Designing an antibody against a thioredoxin-like protein

The target is a thioredoxin-like fold domain-containing protein from Caldilinea aerophila, possibly just one domain of it.

Target sequence: MKQAAPLQLKVYVTPHCFNCDYAMEIAETVRRRYPHVAVQVIDLSDPQEPRPEIVFATPTYLLNGCVWSLGNPSQQQIEKTFGRVAEHSS

Starting antibody Fv: VH: EVQLQQSGAELVKPGSSVKISCKTSGDTITNPIINWVKQSHGKSLEWIGNILFDTGLTRYNQKFKGKATLTVDKSSSTAYIQLNSLTSEDSAVYYCARVNEIPSFGIPNGFEYWGQGTTLTVSS VL: DIVMTQSPASLSASVGDTVTITCRASEFISNSLTWYQQKQGGSPQLLVYAVSNLADAVPSRFSGSGSGTQFSLKINRLQPEDFGTYYCQHYDKGTLAFGGGTKLEIK

The two are predicted to dock like this:
């Protein structure tokens, strides 16, 4: 069952990461289409940003602290995860 | 294993258009980025642009805006480059390429997978 | 735009020689510098990434080095299978620049 709690999506990136090219755009797409999801892009080259030990590659998408996607997610994965919150209305 | 299979050689007339395909297989990553590279005789490799496979989002080298259009067909796992208003300067070998699935943390990666190339000849 | 300049443009060397190919950037760049080998009739193949990391199955006689604006690829004890063209590449913020290439001929 889908949770009713607030969703926090953290997108971890590094500079010069080919697969990170689109991470900003994907994050903005999720932010725009699913306003109930708090989306944050975190650049690990910033020394003020601690790296979670479960983040060993970039881009890595954490949903509420758990690995949700290694690499960029598909549209189907995005819709399956975030589209169902509207259906449950709790 | 990741494989990139390109369409065959093309011989075309100036002013026409051409569409080159790059079929991907063996990919375990859900949303890879496909890059396109031009190699002219007597010239270096030139990056044309790339496309995010699942969504069709694109980035282009400014030099190729208006010349090249990148698209994908998710159902056939195929990426395309269309080249318009062809001139003899477009005669080249065109490659599709992509990086390894997920680069090691903090270590950027290059293009590990390349298609075999498609030779385009624009004859006057 | 950052221009990558390779030198020499071509090089003739004998089997067993040690050769060095250079790549210079028009300004200071990050360590996202890559080397490719292209044999005649083939596609480019990844050789070295992130300045000094050898790609899978690349012999240890290849080594990459450099920083800032100057980078090098060194090939020790040159073998017949090493001839071809070598390209450097820099990636920055979604764009790529390739060097002009160095053709290595074995004589």
């Amino acid at each position: 069952m889908k949770q009713a709690a607030p969703l926090q999506l953290k997108v971890y990136v590094t500079p010069h990461c080919f697969n990170c090219d689109y991470a900003m755009e994907i994050a903005e797409t999720v932010r725009r289409r699913y306003p109930h999801v708090a989306v944050q892009v975190i650049d690990l080259s910033d020394p003020q940003e601690p790296r979670p030990e479960i983040v060993f590659a970039t881009p890595t998408y954490l949903l509420n602290g758990c690995v949700w996607s290694l690499g960029n997610p598909s549209q189907q994965q995005i819709e399956k995860t975030f589209g169902r919150v509207a259906e449950h209305s709790s | 294993e990741v494989q990139l299979q390109q369409s065959g050689a093309e011989l075309v007339k100036p002013g026409s258009s051409v569409k080159i395909s790059c079929k991907t297989s063996g990919d375990t990553i859900t949303n890879p980025i496909i890059n396109w590279v031009k190699q002219s005789h007597g010239k270096s490799l030139e990056w044309i642009g790339n496309i995010l496979f699942d969504t069709g989002l694109t980035r282009y080298n400014q030099k190729f805006k208006g010349k090249a259009t990148l698209t994908v067909d998710k159902s056939s796992s195929t990426a395309y480059i269309q080249l318009n208003s062809l001139t003899s300067e477009d005669s080249a070998v065109y490659y599709c390429a992509r990086v390894n699935e997920i680069p090691s943390f903090g270590i950027p990666n290059g293009f590990e997978y390349w298609g075999q190339g498609t030779t385009l000849t624009v004859s006057s | 735009d950052i221009v990558m300049t390779q030198s020499p443009a071509s090089l003739s060397a004998s089997v067993g020689d040690t050769v060095t190919i250079t790549c210079r950037a028009s300004e200071f760049i990050s360590n996202s510098l890559t080397w490719y080998q292209q044999k005649q009739g083939g596609s480019p193949q990844l050789l070295v990434y992130a300045v000094s990391n050898l790609a899978d199955a690349v012999p240890s006689r290849f080594s990459g080095s450099g920083s800032g604006t100057q980078f090098s690829l060194k090939i020790n004890r040159l073998q017949p299978e090493d001839f071809g063209t070598y390209y450097c590449q820099h990636y920055d913020k979604g764009t790529l620049a390739f060097g002009g290439g160095t053709k290595l001929e074995i004589k």

Residues are numbered sequentially along each chain. The target site includes helical residues F18, N19, D21, Y22, E25, I26, Q75 and I78, along with loops bearing H16 and C17, V55 to P59, and G71 to S74. All structures and binding effects here are model predictions, and experiments might show otherwise. Each variant is made from, and compared with, the best design so far, called the reference.

1. Heavy-chain I33, in CDR-H1, packs against target N19 and Y22. What does I33Y do? Prediction: Binding is impaired, and the starting design remains the reference. The model cannot place the variant with confidence, so there are no reliable new contacts to read. Tyrosine may be too bulky for the space beside the target helix.

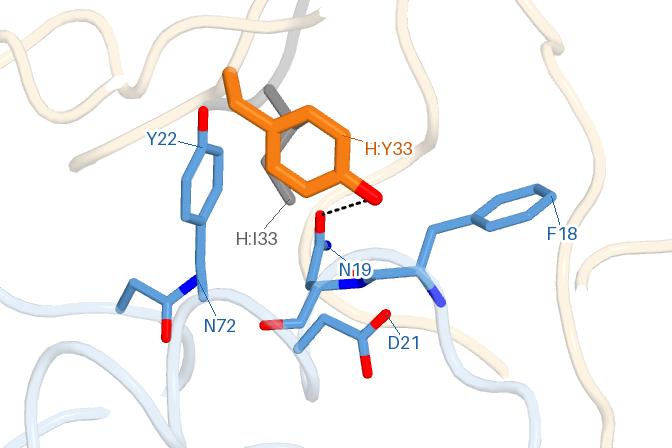
Heavy-chain I33Y near target F18, N19 and Y22, with the old side chain gray, the new one orange and target residues blue. These views use one predicted model apiece and draw its polar contacts as dashes; a bond that most other predictions lack is treated as absent in the text.

2. Heavy-chain N31, also in CDR-H1, lies against target N72 and P73 and hydrogen-bonds to the P73 backbone. How does N31D compare? Prediction: Binding is about the same, and the reference stands. Aspartate keeps only the N72 contact. Unlike asparagine, its side chain cannot donate a hydrogen bond, but that bond appears to contribute little.

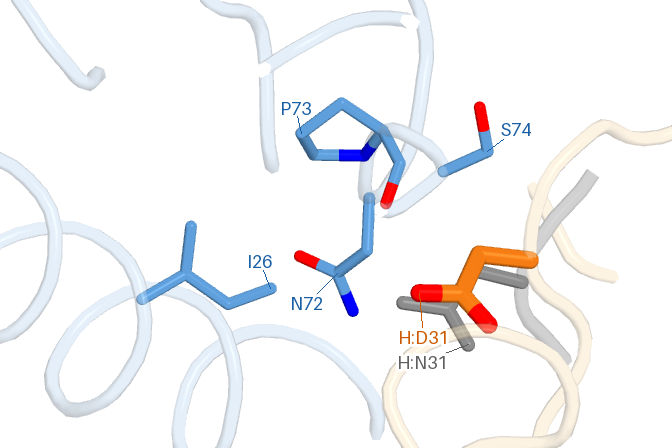
Heavy-chain N31D beside target N72, P73 and S74.

3. In CDR-H2, heavy-chain N50 both packs against and hydrogen-bonds to target Y22. What follows from N50M? Prediction: The effect is strongly negative, so asparagine stays. No dependable binding pose emerges. Methionine is longer and lacks the amide, so it probably gives up a polar contact while crowding the target tyrosine.

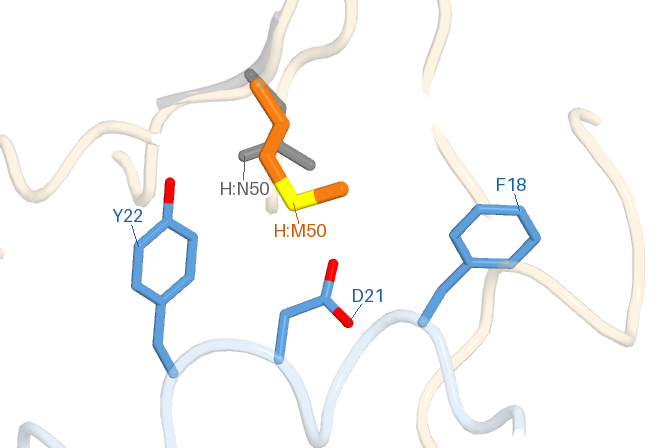
Heavy-chain N50M, laid onto the earlier design's pose, with target F18, D21 and Y22.

4. Heavy-chain T30, in CDR-H1, only grazes target N72 and S74. Does T30V, which trades a hydroxyl for a methyl, matter? Prediction: The variant is superior by the score and becomes the reference. Valine merely brushes target S74, so the contacts do not explain the gain.

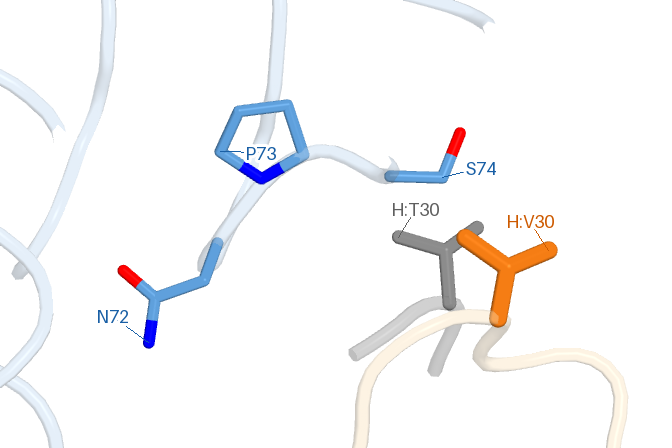
Heavy-chain T30V near target N72, P73 and S74.

5. Heavy-chain T55, in CDR-H2, hydrogen-bonds through its backbone to target Q75. What happens with T55F? Prediction: Binding improves, and F55 is carried forward. The ring packs against target I26, S74 and Q75, while the backbone of neighboring heavy-chain D54 now bonds to Q75. The large nonpolar side chain likely covers surface that threonine cannot reach, notably the hydrophobic target I26.

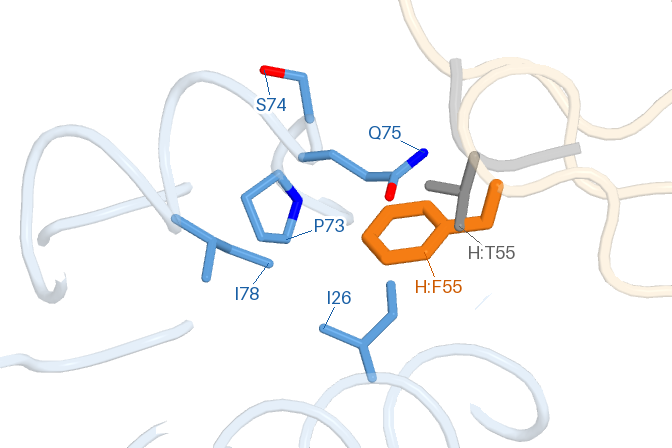
Heavy-chain T55F among target I26, S74, Q75 and I78.

6. In the updated reference, heavy-chain N31 still hydrogen-bonds to the backbone of target P73. How does N31D fare in this setting? Prediction: The two designs are roughly level, and asparagine is retained. Aspartate rests on target N72, and heavy-chain F55 loses contact with target S74. The bond to P73 again seems dispensable.

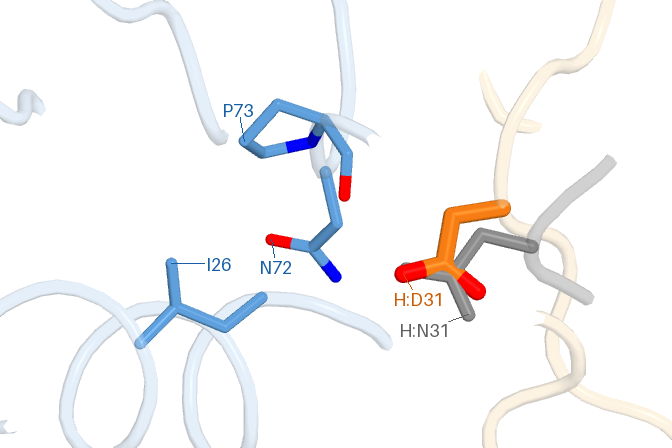
Heavy-chain N31D with target I26, N72 and P73.

7. Heavy-chain L52, in CDR-H2, packs against target Y22 and I26. What is the effect of L52P? Prediction: The variant binds more weakly and is set aside. Proline touches Y22 but no longer I26. Nearby contacts reshuffle: heavy-chain F55 picks up target T29 but loses S74, heavy-chain L57 stops packing on target Y22, and heavy-chain D54 loses its backbone bond to target Q75. A shorter, more rigid residue probably fills the space less well and disturbs the loop.

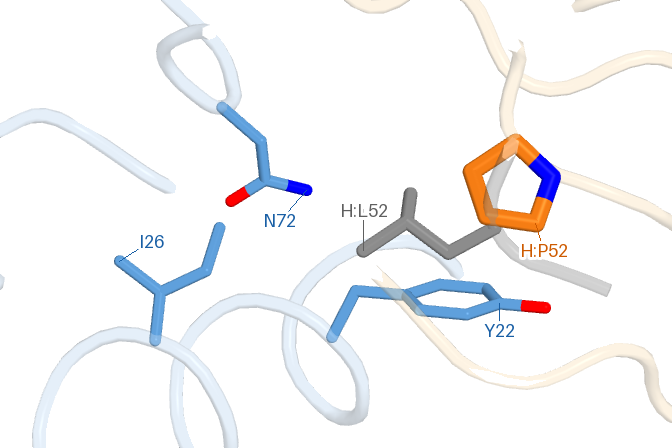
Heavy-chain L52P beside target Y22 and I26.

8. Heavy-chain S104, in CDR-H3, makes only glancing contact with target F56. What does S104F do? Prediction: There is no appreciable change, and serine stays. The ring has just as little contact with F56, although heavy-chain I102 gains packing with target L70. The added bulk apparently finds little target surface to cover.

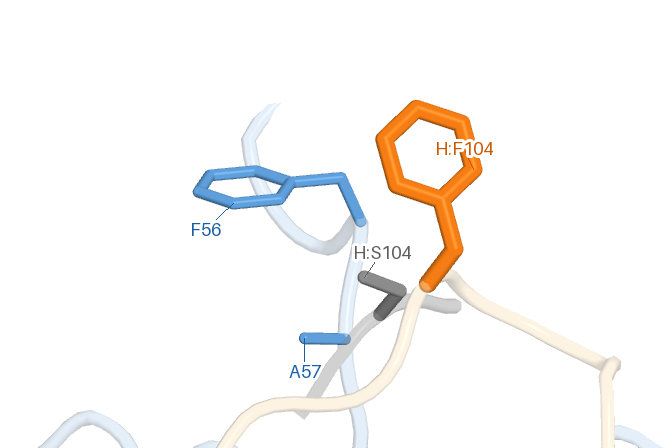
Heavy-chain S104F near target F56 and A57.

9. Heavy-chain L52 still spans target Y22 and I26. How does L52G, which removes the side chain, compare? Prediction: The loss is large, and leucine is kept. Glycine scarcely reaches Y22, and the binding pose shifts. Heavy-chain N50 loses a hydrogen bond to target Y22, heavy-chain D54 loses one to target Q75, and heavy-chain F55 leaves target I26. Together with the proline result, this suggests that leucine's bulk holds CDR-H2 in position against the helix.

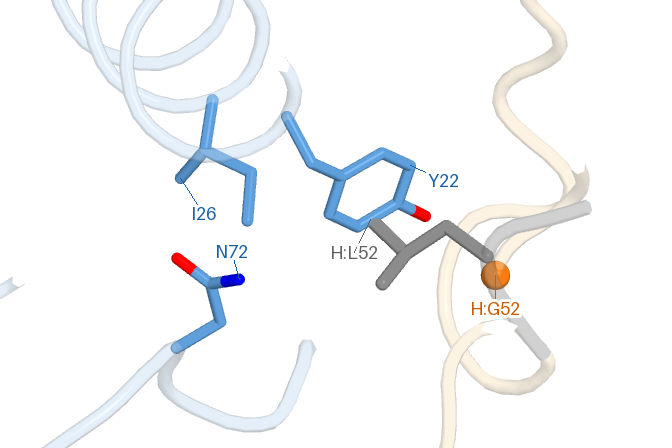
Heavy-chain L52G with target Y22, I26 and N72.

10. Heavy-chain P103, in CDR-H3, sits at the fringe of target A57. What comes of P103R? Prediction: The effect is essentially neutral, so the reference is unchanged. Arginine forms no lasting contact with the target, while heavy-chain I33 adds one with target F18. The new charge seems to find no partner.

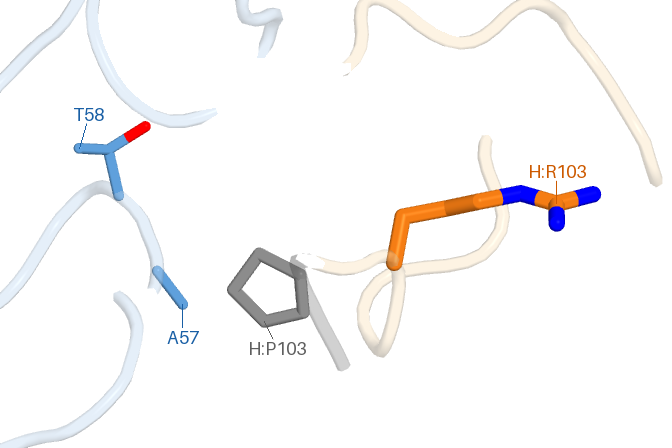
Heavy-chain P103R near target A57 and T58.

11. Heavy-chain F105, in CDR-H3, packs among target T14, L44, R51, F56, A57 and T58, with a backbone-to-backbone hydrogen bond to F56. How does F105I fare? Prediction: The variant binds more tightly and takes over as the reference. Isoleucine exchanges the T14 contact for one with target V55 and keeps the rest, including the hydrogen bond. A compact, branched hydrophobe may fit this pocket better than a flat ring.

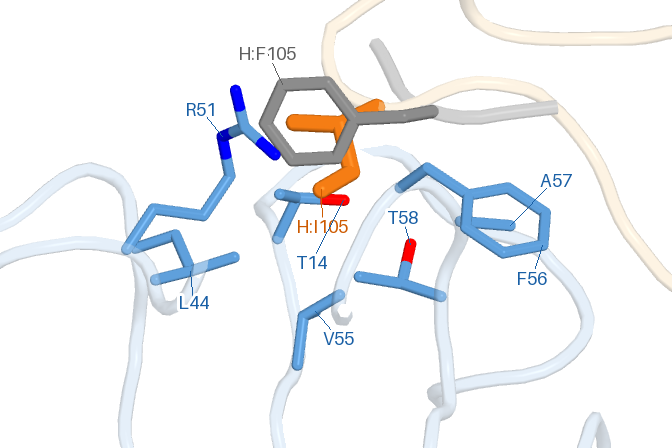
Heavy-chain F105I among target T14, L44, R51, V55, F56, A57 and T58.

12. Light-chain S30 in CDR-L1 and D92 in CDR-L3 each touch and hydrogen-bond to target H16, while light-chain L96, also in CDR-L3, packs against target F18. What do S30N, D92T and L96I do together? Prediction: Binding is little changed, and none is adopted. Both bonds to H16 disappear, with asparagine still packing there and threonine only skimming it. Isoleucine keeps the F18 contact. Light-chain Y91 gains packing and a hydrogen bond with target C17, while heavy-chain I105 loses target R51. Gains and losses may cancel, but the individual effects cannot be separated.

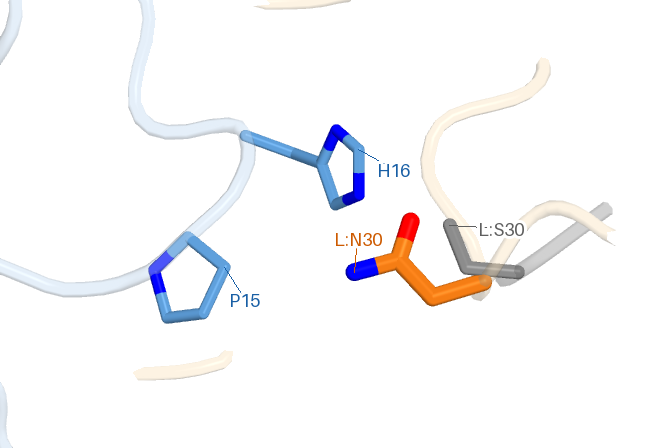
Light-chain S30N beside target P15 and H16.

13. Heavy-chain P103 lightly touches target A57 and T58, and light-chain S30 and D92 have their hydrogen bonds to target H16. What results from combining heavy-chain P103I with light-chain S30D and D92E? Prediction: The effect is positive, and all three changes enter the reference. Heavy-chain I103 packs against target C17 and forms a backbone-to-backbone bond with target T58. Both new light-chain residues touch H16 without hydrogen-bonding to it. Heavy-chain I102 gains target T58 and light-chain Y91 gains target C17, while heavy-chain R59 loses a salt bridge with target D21.

Replacing proline frees a backbone NH, which may help, though arginine at that position brings no predicted gain. Isoleucine's packing or the acidic side chains near the histidine could also matter. No single change can be given the credit.

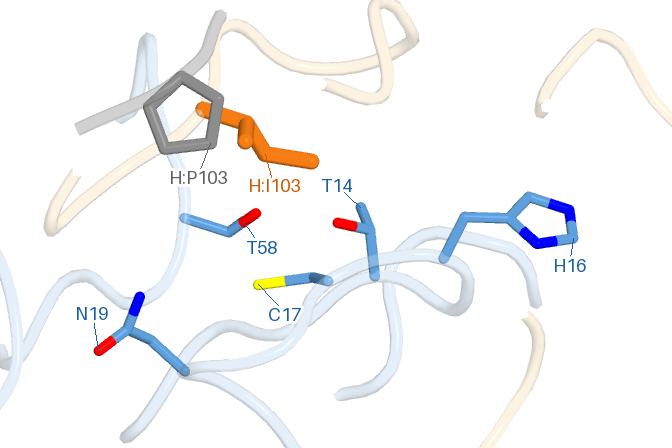
Heavy-chain P103I with target H16, C17, N19 and T58.

14. Heavy-chain V30 has only marginal contact with target S74. What does V30T, a return to the starting residue, do? Prediction: The variant scores about level with the reference, and valine remains. Threonine makes no consistent target contact. Valine's earlier predicted advantage may therefore depend on the rest of the design, or may not be robust.

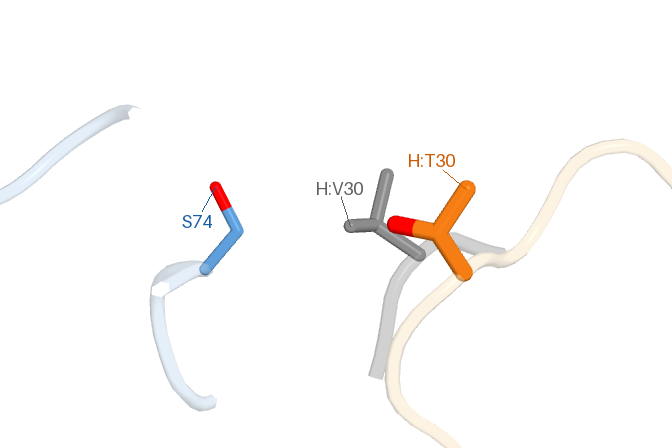
Heavy-chain V30T near target S74.

15. Heavy-chain D54, in CDR-H2, packs against target S74 and forms two hydrogen bonds with target Q75, one from its side chain to the target backbone. What is the effect of D54H? Prediction: Binding is greatly impaired, so aspartate is retained. Histidine keeps the S74 contact but neither bond, and light-chain Y91 loses contact with target C17. A small carboxylate is well suited to accepting a bond from a backbone NH at the start of a helix, a role the larger ring probably cannot fill.

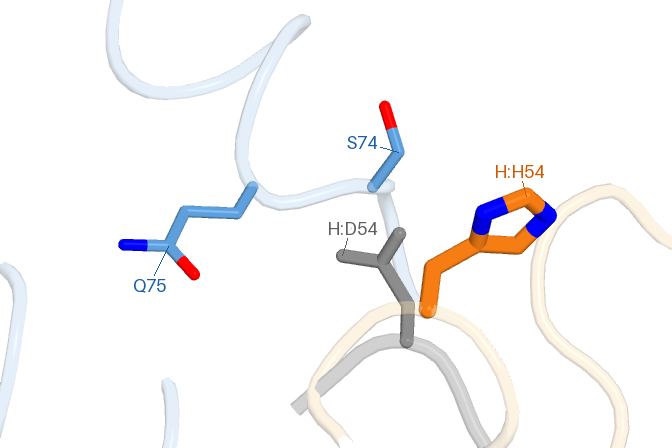
Heavy-chain D54H beside target S74 and Q75.

The best design overall is variant 13, which carries heavy-chain T30V, T55F, P103I and F105I with light-chain S30D and D92E. It is far superior to the starting design by the score, and its interface is modelled with confidence.

Final sequence: VH: EVQLQQSGAELVKPGSSVKISCKTSGDTIVNPIINWVKQSHGKSLEWIGNILFDFGLTRYNQKFKGKATLTVDKSSSTAYIQLNSLTSEDSAVYYCARVNEIISIGIPNGFEYWGQGTTLTVSS VL: DIVMTQSPASLSASVGDTVTITCRASEFIDNSLTWYQQKQGGSPQLLVYAVSNLADAVPSRFSGSGSGTQFSLKINRLQPEDFGTYYCQHYEKGTLAFGGGTKLEIK

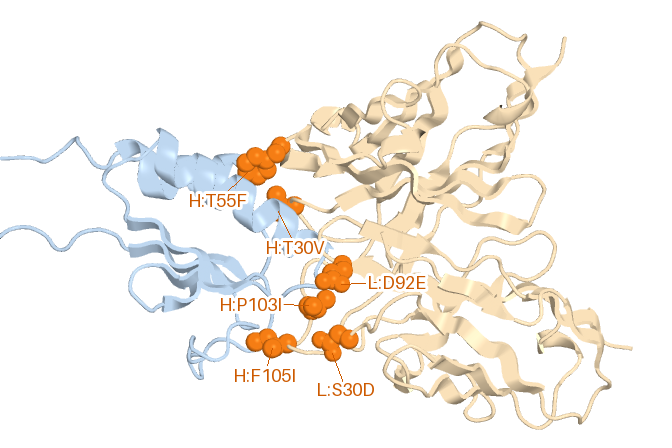
The whole final complex, with the target pale blue, the antibody pale orange and side chains that differ from the start as orange spheres.

What the predictions favor against this target is, first, a close fit around target Y22, I26 and Q75. That means isoleucine at heavy-chain 33, a small hydrogen-bonding amide at 50, leucine's hydrophobic bulk at 52, aspartate at 54 and an aromatic ring at 55, which in the final model also reaches target I78. Heavy-chain R59 adds a salt bridge with target E25, though no variant tests it.

In CDR-H3, they favor a branched hydrophobe at heavy-chain 105, packed among target L44 and V55 to T58 and backbone-bonded to F56. Isoleucine at heavy-chain 103 and acidic residues at light-chain 30 and 92 are supported only as a set. Heavy-chain 30, 31 and 104 appear tolerant of the residues tried.

The changes to avoid, by these predictions, are tyrosine at heavy-chain 33, methionine at 50, proline or glycine at 52, and histidine at 54. Extra bulk or charge offers little where it does not reach the target.